# Reading a Nanobody Interface: Two Loops on a Small DUF6894-Family Protein

The surface considered here is small and mixed. At its center is a greasy patch built from strand residues (Phe7, Leu9, Ile22, Leu56) and helix residues (Ala34, Ala37), with Ile16 at its border. Around it run loops of a different character: Glu14, Asp18, Thr19 and Glu20 on one side, and Asn44 through Pro50, including acidic Glu45 and Asp46, on the other. Trp54 stands near Pro50 as an exposed aromatic surface.

The target is a DUF6894-family protein from Methylobacterium, possibly one domain of it. The binder is a nanobody of 120 residues. All structures here, and every claimed effect on binding, were computed by a structure prediction model; none was measured in a laboratory.

Target sequence: MVQRFHFDLTNGEELIRDTEGIEASGPDEAIEEARAALADVRGNEDAAVPTEGWQLIIRDASGVTLKAISLDDVH

Starting binder sequence: QVQLVESGGGLVQPGGSLRLSCAASGFTFADNAFSWVRQAPGEGFEWVSSILFGGVTLDGDSAKGRFTTSRDDAKNTLYLQMSNLQPEDTGVYYCATLEFSAFKFRPNSWGQGTQVTVSS

Co-folded model of the target and the binder:
């Protein structure tokens, strides 16, 4: 079964919603894909994602928040 | 309906300064993040800098210490103040809206670009 997960970006003052999300078989796979994507080389035309003081908020298709990943702690 | 129009480009000597503007219409400016992206002759696009709708700015390596991005939400205008320009900064400069999707901030709607030429 495939589910859709969204990873919104926030610093506590503003929230930048993930428009597309990703498809995964469950939340553990979605989180693994997020960690891999954060480690990937950014495209030359793509803007950097802010890190210090920011986090990703993982939610399912129903809008239920599953986890927050601090971008300071992705090491 | 979305329109972005860059201006302020031109010919400048090495070490010189330019201020680029990006006039926006057809959408709610204050609800958007933006970036400046450039393309040198014969090369691909390079992200220069971004400004989020909360005012947070991020600079690429080419911009750090030399370029300042700002926004005036009342005038629906984005600015890029460039200083200490070098021949390597020559290219077409575009403003673009940003979309956050799949862990990437990608340019979405683009302007037509304004030419910056740094030459002695």

Residues are numbered sequentially along each chain, not by an antibody scheme. Every replacement is made in the binder, and the residues it is said to touch are the target's.

In the starting binder, the third loop (CDR3) does most of the work. Phe100, Phe103 and Phe105 cover the greasy patch and its border, Ser101 hydrogen-bonds to Glu20, and Arg106 forms a salt bridge with Asp46. The second loop (CDR2) lies over Glu14, Ile16, Pro50 and Trp54. Framework residue Trp47 rests on the 42–48 segment and pairs backbone to backbone with Asn44.

## 1. Leu52Phe, Phe100Asn and Arg106Pro

The starting binder is the first parent. Leu52, in CDR2, touches Ile16 and Trp54. Phe100, in CDR3, covers Leu9, Ile16, Asp18 and Leu56 and pairs with the backbone of Thr19. Arg106 holds its salt bridge with Asp46.

Taken as a set, these replacements appear to disfavor binding strongly in the prediction, and the parent stays. The model finds no placement it can trust, so no new contacts can be read. A likely factor is charge: proline cannot replace arginine's salt bridge.

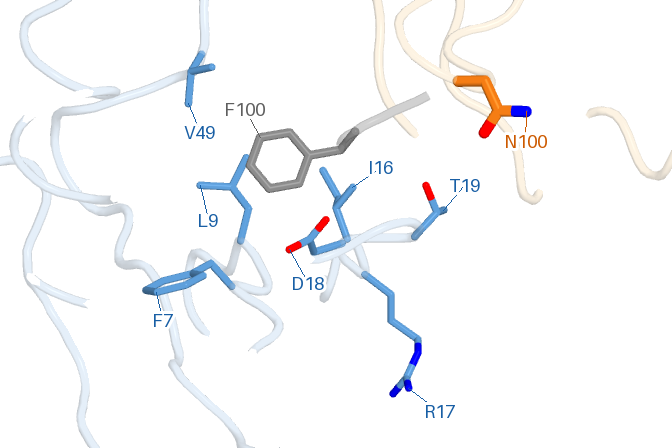
Phe100Asn near target residues Leu9, Ile16 and Asp18, with the variant laid onto the parent's pose; the old side chain is gray, the new one orange and the target's residues blue. These views use one predicted model apiece and draw its polar contacts as dashes; the text counts only contacts that most of the models share.

## 2. Gly54Ile and Gly55Lys

Both glycines sit in CDR2 near Glu14. The backbone of Gly54 hydrogen-bonds to that glutamate, while Gly55 makes only slight contact with it.

The predicted verdict is a severely impaired binder, and the parent is retained. The docked arrangement is too uncertain to interpret. Lysine should suit an acidic neighbor, so charge alone does not explain the result; the bulk of isoleucine in place of glycine may be part of the problem.

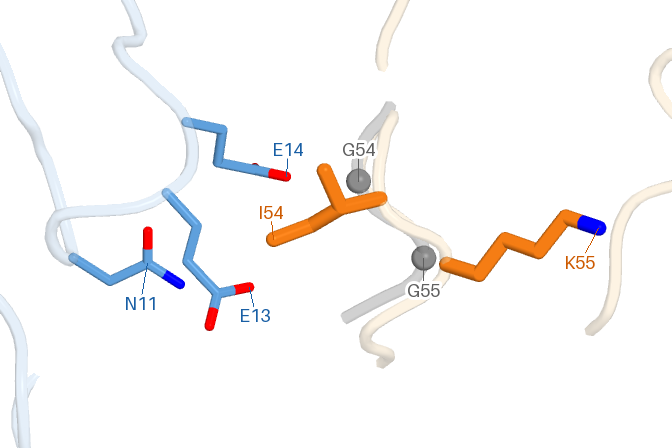
Gly54Ile and Gly55Lys beside target residues Glu13 and Glu14, with the variant laid onto the parent's pose.

## 3. Leu58Arg, Phe100Tyr and Phe105Ile

Leu58, in CDR2, rests on Pro50. Phe100 has the contacts described above. Phe105, in CDR3, covers Leu9, Ile16, Ala47, Val49 and Pro50, and pairs backbone to backbone with Ala47.

Introduced into this binder, the three replacements are a large predicted setback for binding. The parent is unchanged. Again no dependable pose emerges. Arg58 puts a charge where a nonpolar side chain met proline, which may contribute, but the three effects cannot be separated.

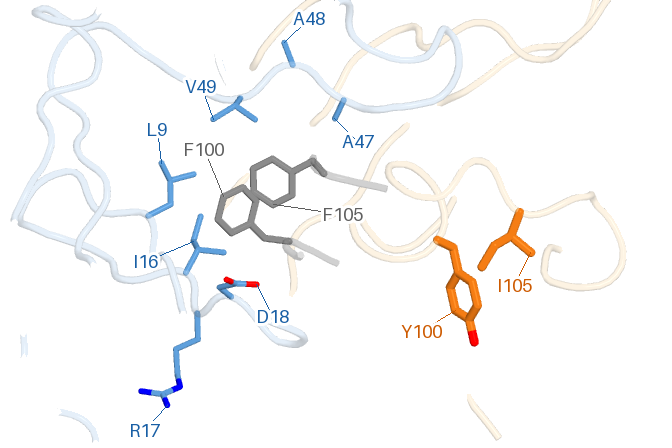
Phe100Tyr and Phe105Ile around target residues Leu9, Ile16 and Val49, with the variant laid onto the parent's pose.

## 4. Gly54Arg, Ser101Gly and Arg106Tyr

Gly54 offers its backbone to Glu14. Ser101, in CDR3, hydrogen-bonds through its side chain to both the side chain and the backbone of Glu20. Arg106 pairs with Asp46.

In the presence of these replacements, predicted binding to the target appears greatly diminished, and the parent carries on. The modelled pose is unreliable. Two polar links are probably forfeited: glycine has no side chain to reach Glu20, and tyrosine has no positive charge for Asp46.

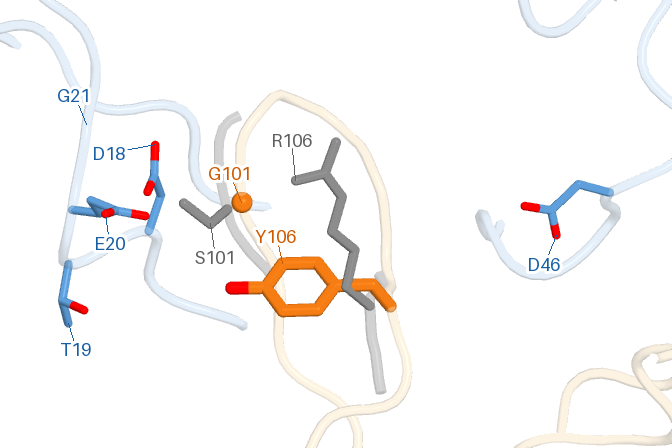
Ser101Gly and Arg106Tyr near target residues Glu20 and Asp46.

## 5. Gly55Arg, Glu99Gln and Phe105Leu

Gly55 makes slight contact with Glu14. Glu99, in CDR3, hydrogen-bonds to Thr19 and rests against it. Phe105 has the broad contacts already described.

Evaluated together, these replacements give a variant predicted to bind more strongly than the parent, and it becomes the new parent. Arg55 hydrogen-bonds to Glu14 through its backbone. Gln99 has no steady contact. Leu105 keeps Leu9, Ile16, Ala47, Val49 and the backbone pairing, losing only Pro50. Elsewhere, Phe103 reaches Leu38 and Lys104 hydrogen-bonds to the backbone of Ala37, while Phe100 lets go of Thr19. Removing a negative charge from an acidic neighborhood may help, though no single replacement can be credited.

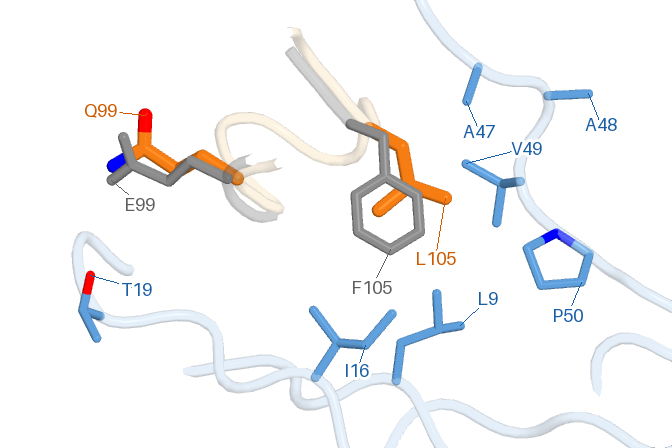
Phe105Leu and Glu99Gln near target residues Thr19, Ala47 and Val49.

## 6. Phe100Tyr and Phe103Leu

In the new parent, Phe100 touches Leu9 and Leu56. Phe103 fills the greasy patch against Phe7, Ile22, Ala34, Ala37 and Leu38.

Comment on the pair: it seems, by prediction, to help binding. The variant becomes the parent. Tyr100 now hydrogen-bonds through its side chain to the backbone of Phe7 and lies along Phe7, Leu9, Ile16, Arg17 and Asp18. Leu103 trades Ile22 for Leu56 but keeps the rest of the patch. Lys104 forms a salt bridge with Asp40. Tyrosine's combination of an aromatic ring and a hydroxyl plausibly suits this border between greasy and polar surface.

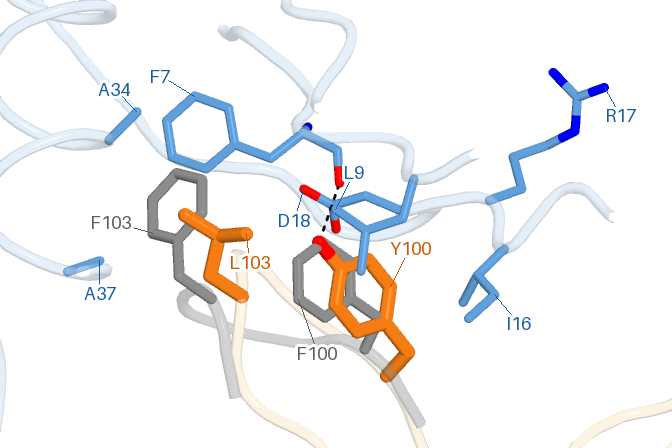
Phe103Leu and Phe100Tyr among target residues Phe7, Leu9, Ala34 and Ala37.

## 7. Tyr100Val, Ala102His and Leu105His

Tyr100 has the contacts just gained. The backbone of Ala102 hydrogen-bonds to Asp18. Leu105 packs against Ala47 and Val49 and keeps its backbone pairing with Ala47.

Taken as a group, the replacements appear to disfavor binding strongly, according to the model, and the parent remains. No convincing placement results. Valine lacks both the ring and the hydroxyl of tyrosine, a likely part of the loss.

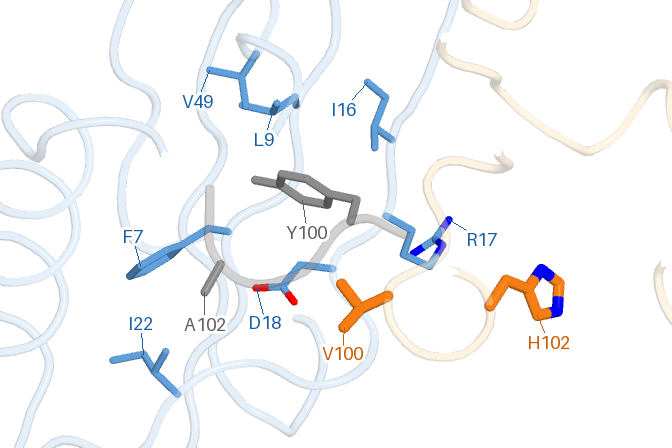
Tyr100Val and Ala102His near target residues Phe7, Leu9 and Asp18, with the variant laid onto the parent's pose.

## 8. Val56Thr, Ser101His and Lys104Arg

Val56, in CDR2, rests on Trp54. Ser101 hydrogen-bonds to Glu20, and Lys104 forms its salt bridge with Asp40.

The predicted verdict is an improved binder, which replaces the parent. Thr56 stays against Trp54 and adds hydrogen bonds to Glu14 from both its backbone and its side chain. His101 packs against Glu20 and hydrogen-bonds to the backbone of Gly21. Arg104 makes only slight contact with Asp40 and Val49, so its share is doubtful. Threonine's hydroxyl, absent from valine, probably helps beside Glu14.

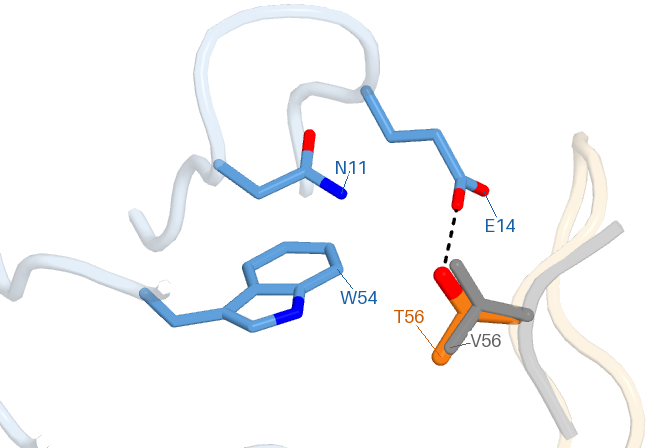
Val56Thr between target residues Glu14 and Trp54.

## 9. Gly54Ser, Thr56Val and Leu105Phe

Gly54 and Thr56 both hold Glu14, and Thr56 also covers Trp54. Leu105 packs on Ala47 and Val49 and pairs with the backbone of Ala47.

Introduced into this binder, the trio is a large predicted setback for binding, and the parent stands. Ser54 actually adds a side-chain hydrogen bond to Glu14, but Val56 has no steady contact. Phe105 touches Ile16 and Val49 without the Ala47 pairing, and Trp47 loses Arg42 and its pairing with Asn44. The likely reason is that one new polar contact does not repay several lost ones.

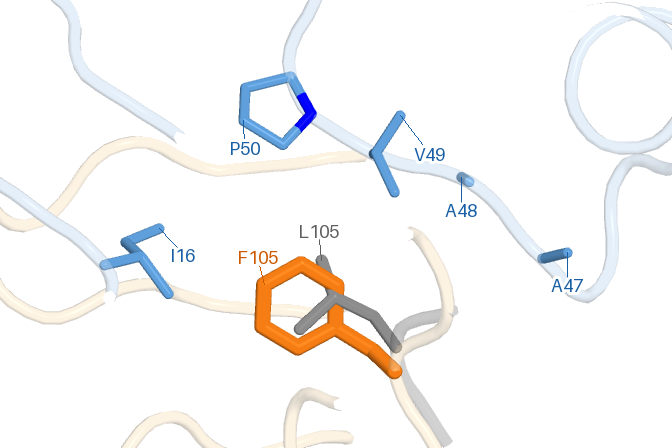
Leu105Phe near target residues Ile16, Ala47 and Val49.

## 10. Leu52Phe, Leu103Ile and Arg104Asn

Leu52 now touches Pro50 and Trp54. Leu103 sits among Phe7, Ala34, Ala37, Leu38 and Leu56. Arg104 grazes Asp40 and Val49.

In the presence of these replacements, predicted binding appears greatly diminished, and the parent is kept. The model cannot settle the complex. The contacts do not explain why: isoleucine is as greasy as leucine, and Arg104 had little contact to lose.

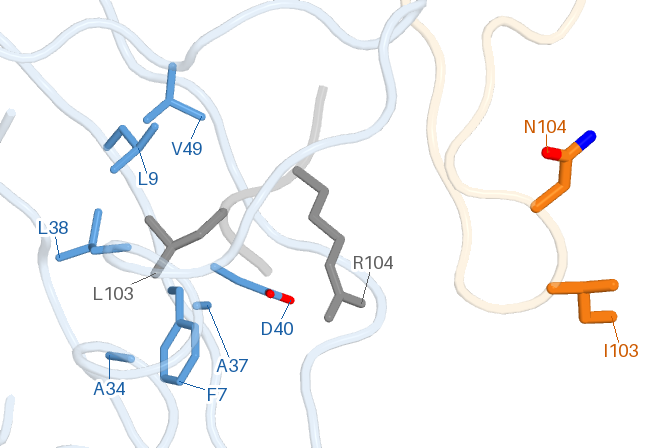
Leu103Ile and Arg104Asn near target residues Phe7, Ala37, Leu38 and Asp40, with the variant laid onto the parent's pose.

## 11. Leu98Ser, Tyr100Ala and Pro107Ile

All three positions lie in CDR3. Leu98 rests on Ala47, Pro107 on Glu45, and Tyr100 covers Leu9, Ile16, Arg17 and Asp18 while hydrogen-bonding to the backbone of Phe7.

Evaluated together, these replacements give a variant predicted to bind far more weakly than the parent, which is retained. There is no trustworthy pose to examine. Alanine is much smaller than tyrosine and cannot make its side-chain hydrogen bond, a probable contributor.

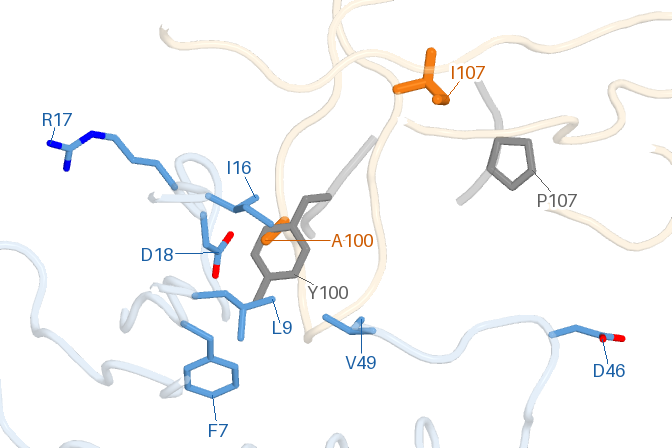
Tyr100Ala and Pro107Ile near target residues Phe7, Leu9, Asp18 and Asp46.

## 12. Arg55Lys, Thr56Tyr and Arg106Asn

Arg55 now makes only light contact with Glu14. Thr56 hydrogen-bonds to Glu14 and covers Trp54. Arg106 packs on Asp46 and forms a salt bridge with it.

Comment on the three: they seem, by prediction, to hurt binding badly. The parent is unchanged. Lys55 behaves much like arginine. Tyr56 gains Pro50 and keeps Trp54 but drops Glu14, and Asn106 has no steady contact. Trp47 again loses Arg42 and Asn44. Asparagine carries no charge to pair with Asp46, which may account for part of the damage.

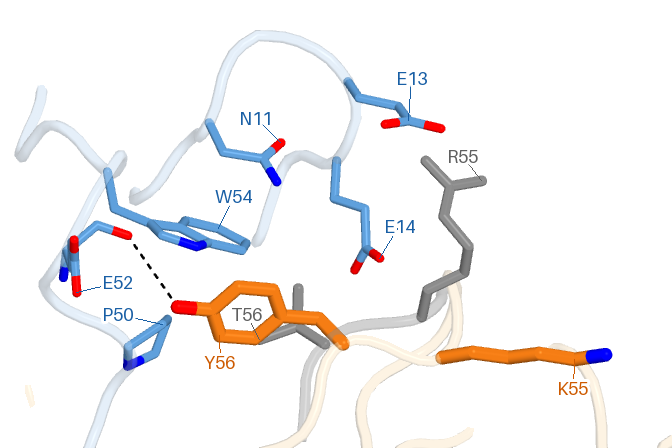
Thr56Tyr and Arg55Lys near target residues Glu14, Pro50 and Trp54.

## 13. Thr56Ser, Leu58Pro and Tyr100Phe

Thr56 and Tyr100 have the contacts described above, and Leu58 rests on Pro50.

As a set, these replacements appear in the model to disfavor binding strongly, leaving the parent in place. The predicted placement is not dependable. Phenylalanine keeps the ring of Tyr100 but not the hydroxyl needed for its hydrogen bond to Phe7, a plausible partial cause.

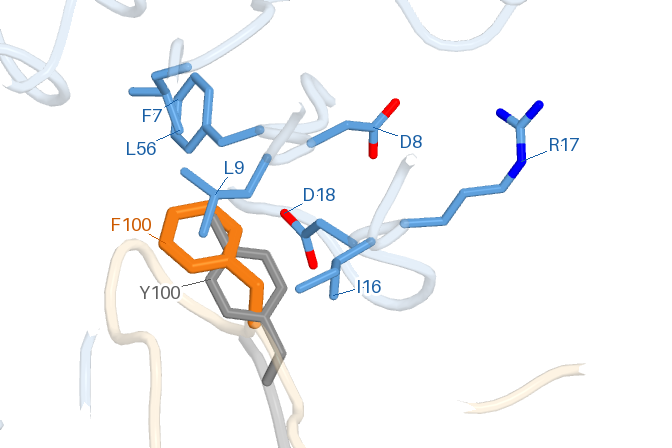
Tyr100Phe near target residues Phe7, Leu9, Ile16 and Asp18.

## 14. Thr56Ser and Arg106Tyr

Thr56 binds Glu14 and Trp54; Arg106 binds Asp46.

The predicted verdict is a severely impaired binder, and the parent remains. Ser56 keeps both hydrogen bonds to Glu14 but loses Trp54. Tyr106 has no steady contact, and Trp47 gives up Arg42, Asn44 and Glu45. His101 gains a hydrogen bond to Asp18, evidently without rescuing the variant. The missing positive charge at 106 is a likely factor.

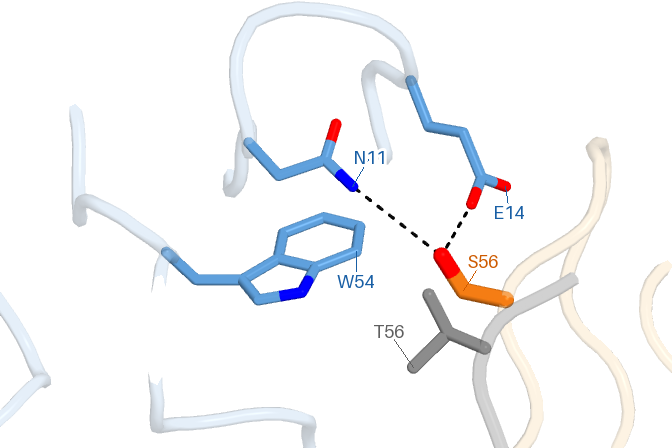
Thr56Ser near target residues Glu14 and Trp54.

## 15. Leu58Thr and Arg106Ile

Leu58 rests on Pro50, and Arg106 holds Asp46.

Introduced into this binder, the pair is a large predicted setback for binding, so the parent is kept. Thr58 retains Pro50 and even gains a side-chain hydrogen bond to the backbone of Ala48. Ile106 finds no steady partner, and Trp47 loses the same three contacts as in the previous variant. An uncharged side chain opposite Asp46 again seems the likelier weakness.

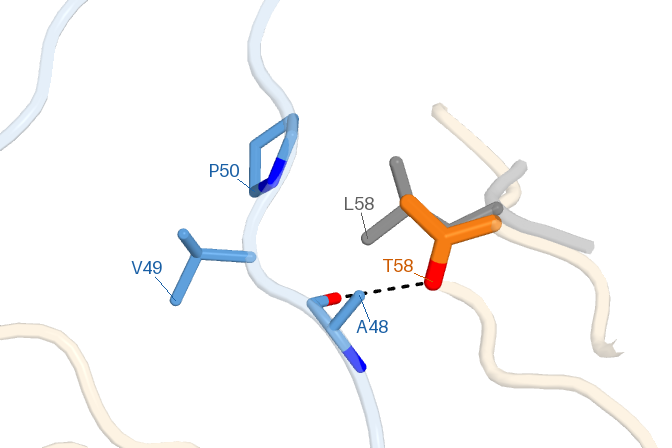
Leu58Thr near target residues Ala48, Val49 and Pro50.

## 16. Thr56Glu, Tyr100Phe and Leu105Phe

Thr56 hydrogen-bonds to Glu14, Tyr100 to the backbone of Phe7, and Leu105 lies on Ala47 and Val49.

In the presence of these replacements, predicted binding appears greatly diminished. The parent carries on. The model offers no pose worth reading. Glu56 would bring a negative charge close to Glu14, and repulsion is a reasonable suspicion.

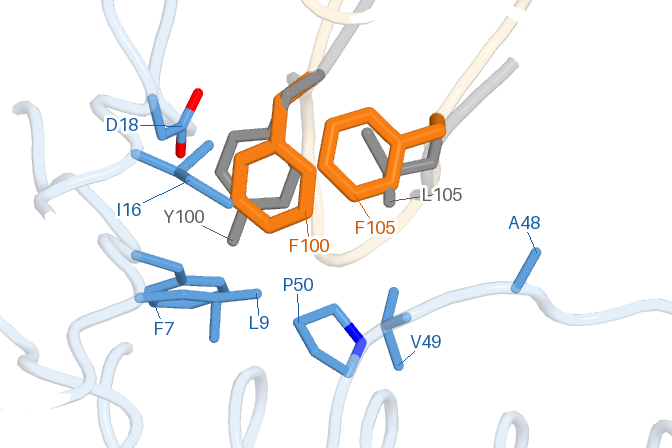
Tyr100Phe and Leu105Phe near target residues Phe7, Leu9, Ile16 and Val49.

## 17. Tyr100Phe, Leu103Glu and Leu105Asn

Tyr100 and Leu105 have their usual contacts. Leu103 is buried among Phe7, Ala34, Ala37, Leu38 and Leu56.

Evaluated together, these replacements give a variant predicted to bind far more weakly than the parent, which stays. The pose is again unresolved. Glutamate's charge is poorly suited to a greasy pocket, probably a substantial handicap.

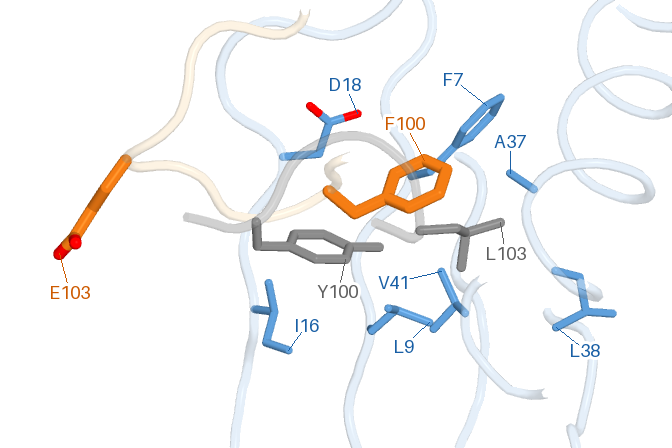
Tyr100Phe and Leu103Glu near target residues Phe7, Leu9, Ala37 and Leu38.

## 18. Arg55Gly, Tyr100Phe and Leu105Phe

Arg55 lightly touches Glu14, Tyr100 spans the Phe7–Asp18 border, and Leu105 holds Ala47 and Val49.

Comment on this set: it seems, by prediction, to hurt binding, plainly rather than drastically. The parent is retained. Gly55 still grazes Glu14. Phe105 keeps the Ala47 pairing and adds Ile16, but Phe100 loses Phe7 and Arg17, Thr56 leaves Trp54, and Ala102 drops Asp18. The missing tyrosine hydroxyl probably matters here too.

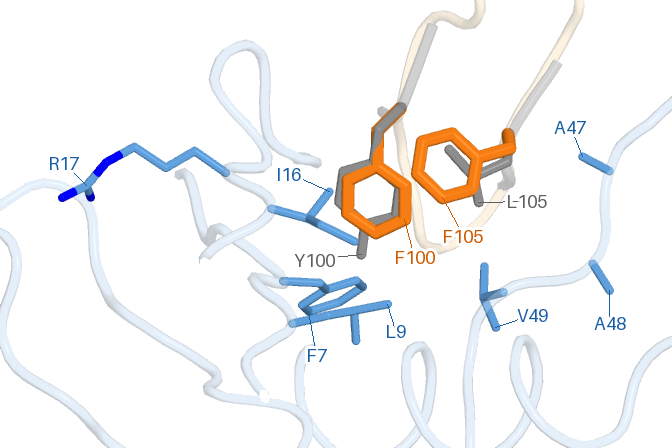
Tyr100Phe and Leu105Phe near target residues Phe7, Leu9, Ile16 and Val49.

## The best design

The strongest predicted binder is the variant with Val56Thr, Ser101His and Lys104Arg, built on the two earlier improvements. It is predicted to bind far better than the starting binder.

Final binder sequence: QVQLVESGGGLVQPGGSLRLSCAASGFTFADNAFSWVRQAPGEGFEWVSSILFGRTTLDGDSAKGRFTTSRDDAKNTLYLQMSNLQPEDTGVYYCATLQYHALRLRPNSWGQGTQVTVSS

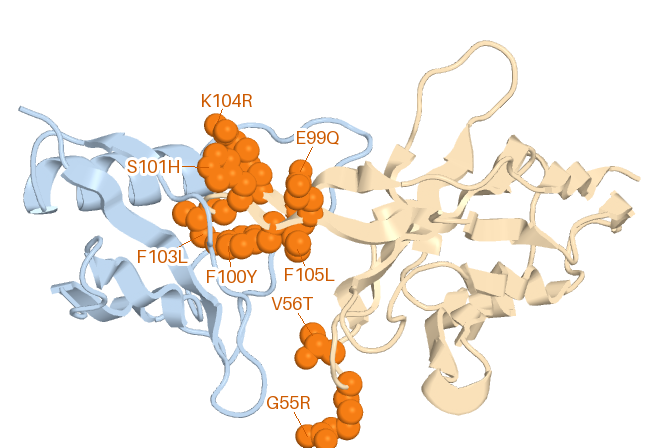
The whole final complex, with the target in pale blue, the binder in pale orange and the side chains that differ from the start as orange spheres.

## What this target wants from a binder

The predictions favor a compact greasy side chain at 103, facing Phe7, Ala34, Ala37, Leu38 and Leu56. Leucine serves in the best design; isoleucine and glutamate appear only in failed sets. At 100 they favor tyrosine, which covers the patch's edge and hydrogen-bonds to the backbone of Phe7. Valine, alanine and phenylalanine all accompany losses there, although tyrosine also failed once in other company. Leucine at 105 is favored beside Ala47 and Val49, and returning to phenylalanine never helps.

Around this core, polarity should match the target. Arginine at 106 suits Asp46, and every set that removes it fares far worse, though always alongside other changes. Threonine at 56 serves both Glu14 and Trp54, and histidine at 101 suits Glu20 and Gly21. Glycine at 54, and leucine at 52 and 58, are best left alone on present evidence. Arginine at 55 and 104 belongs to improved sets, but its light contacts leave its value uncertain.

What to avoid is charge in the greasy pocket, negative charge near Glu14, and the loss of positive charge opposite Asp46. A new hydrogen bond is no guarantee either: several variants gain one and are still predicted to bind much more weakly.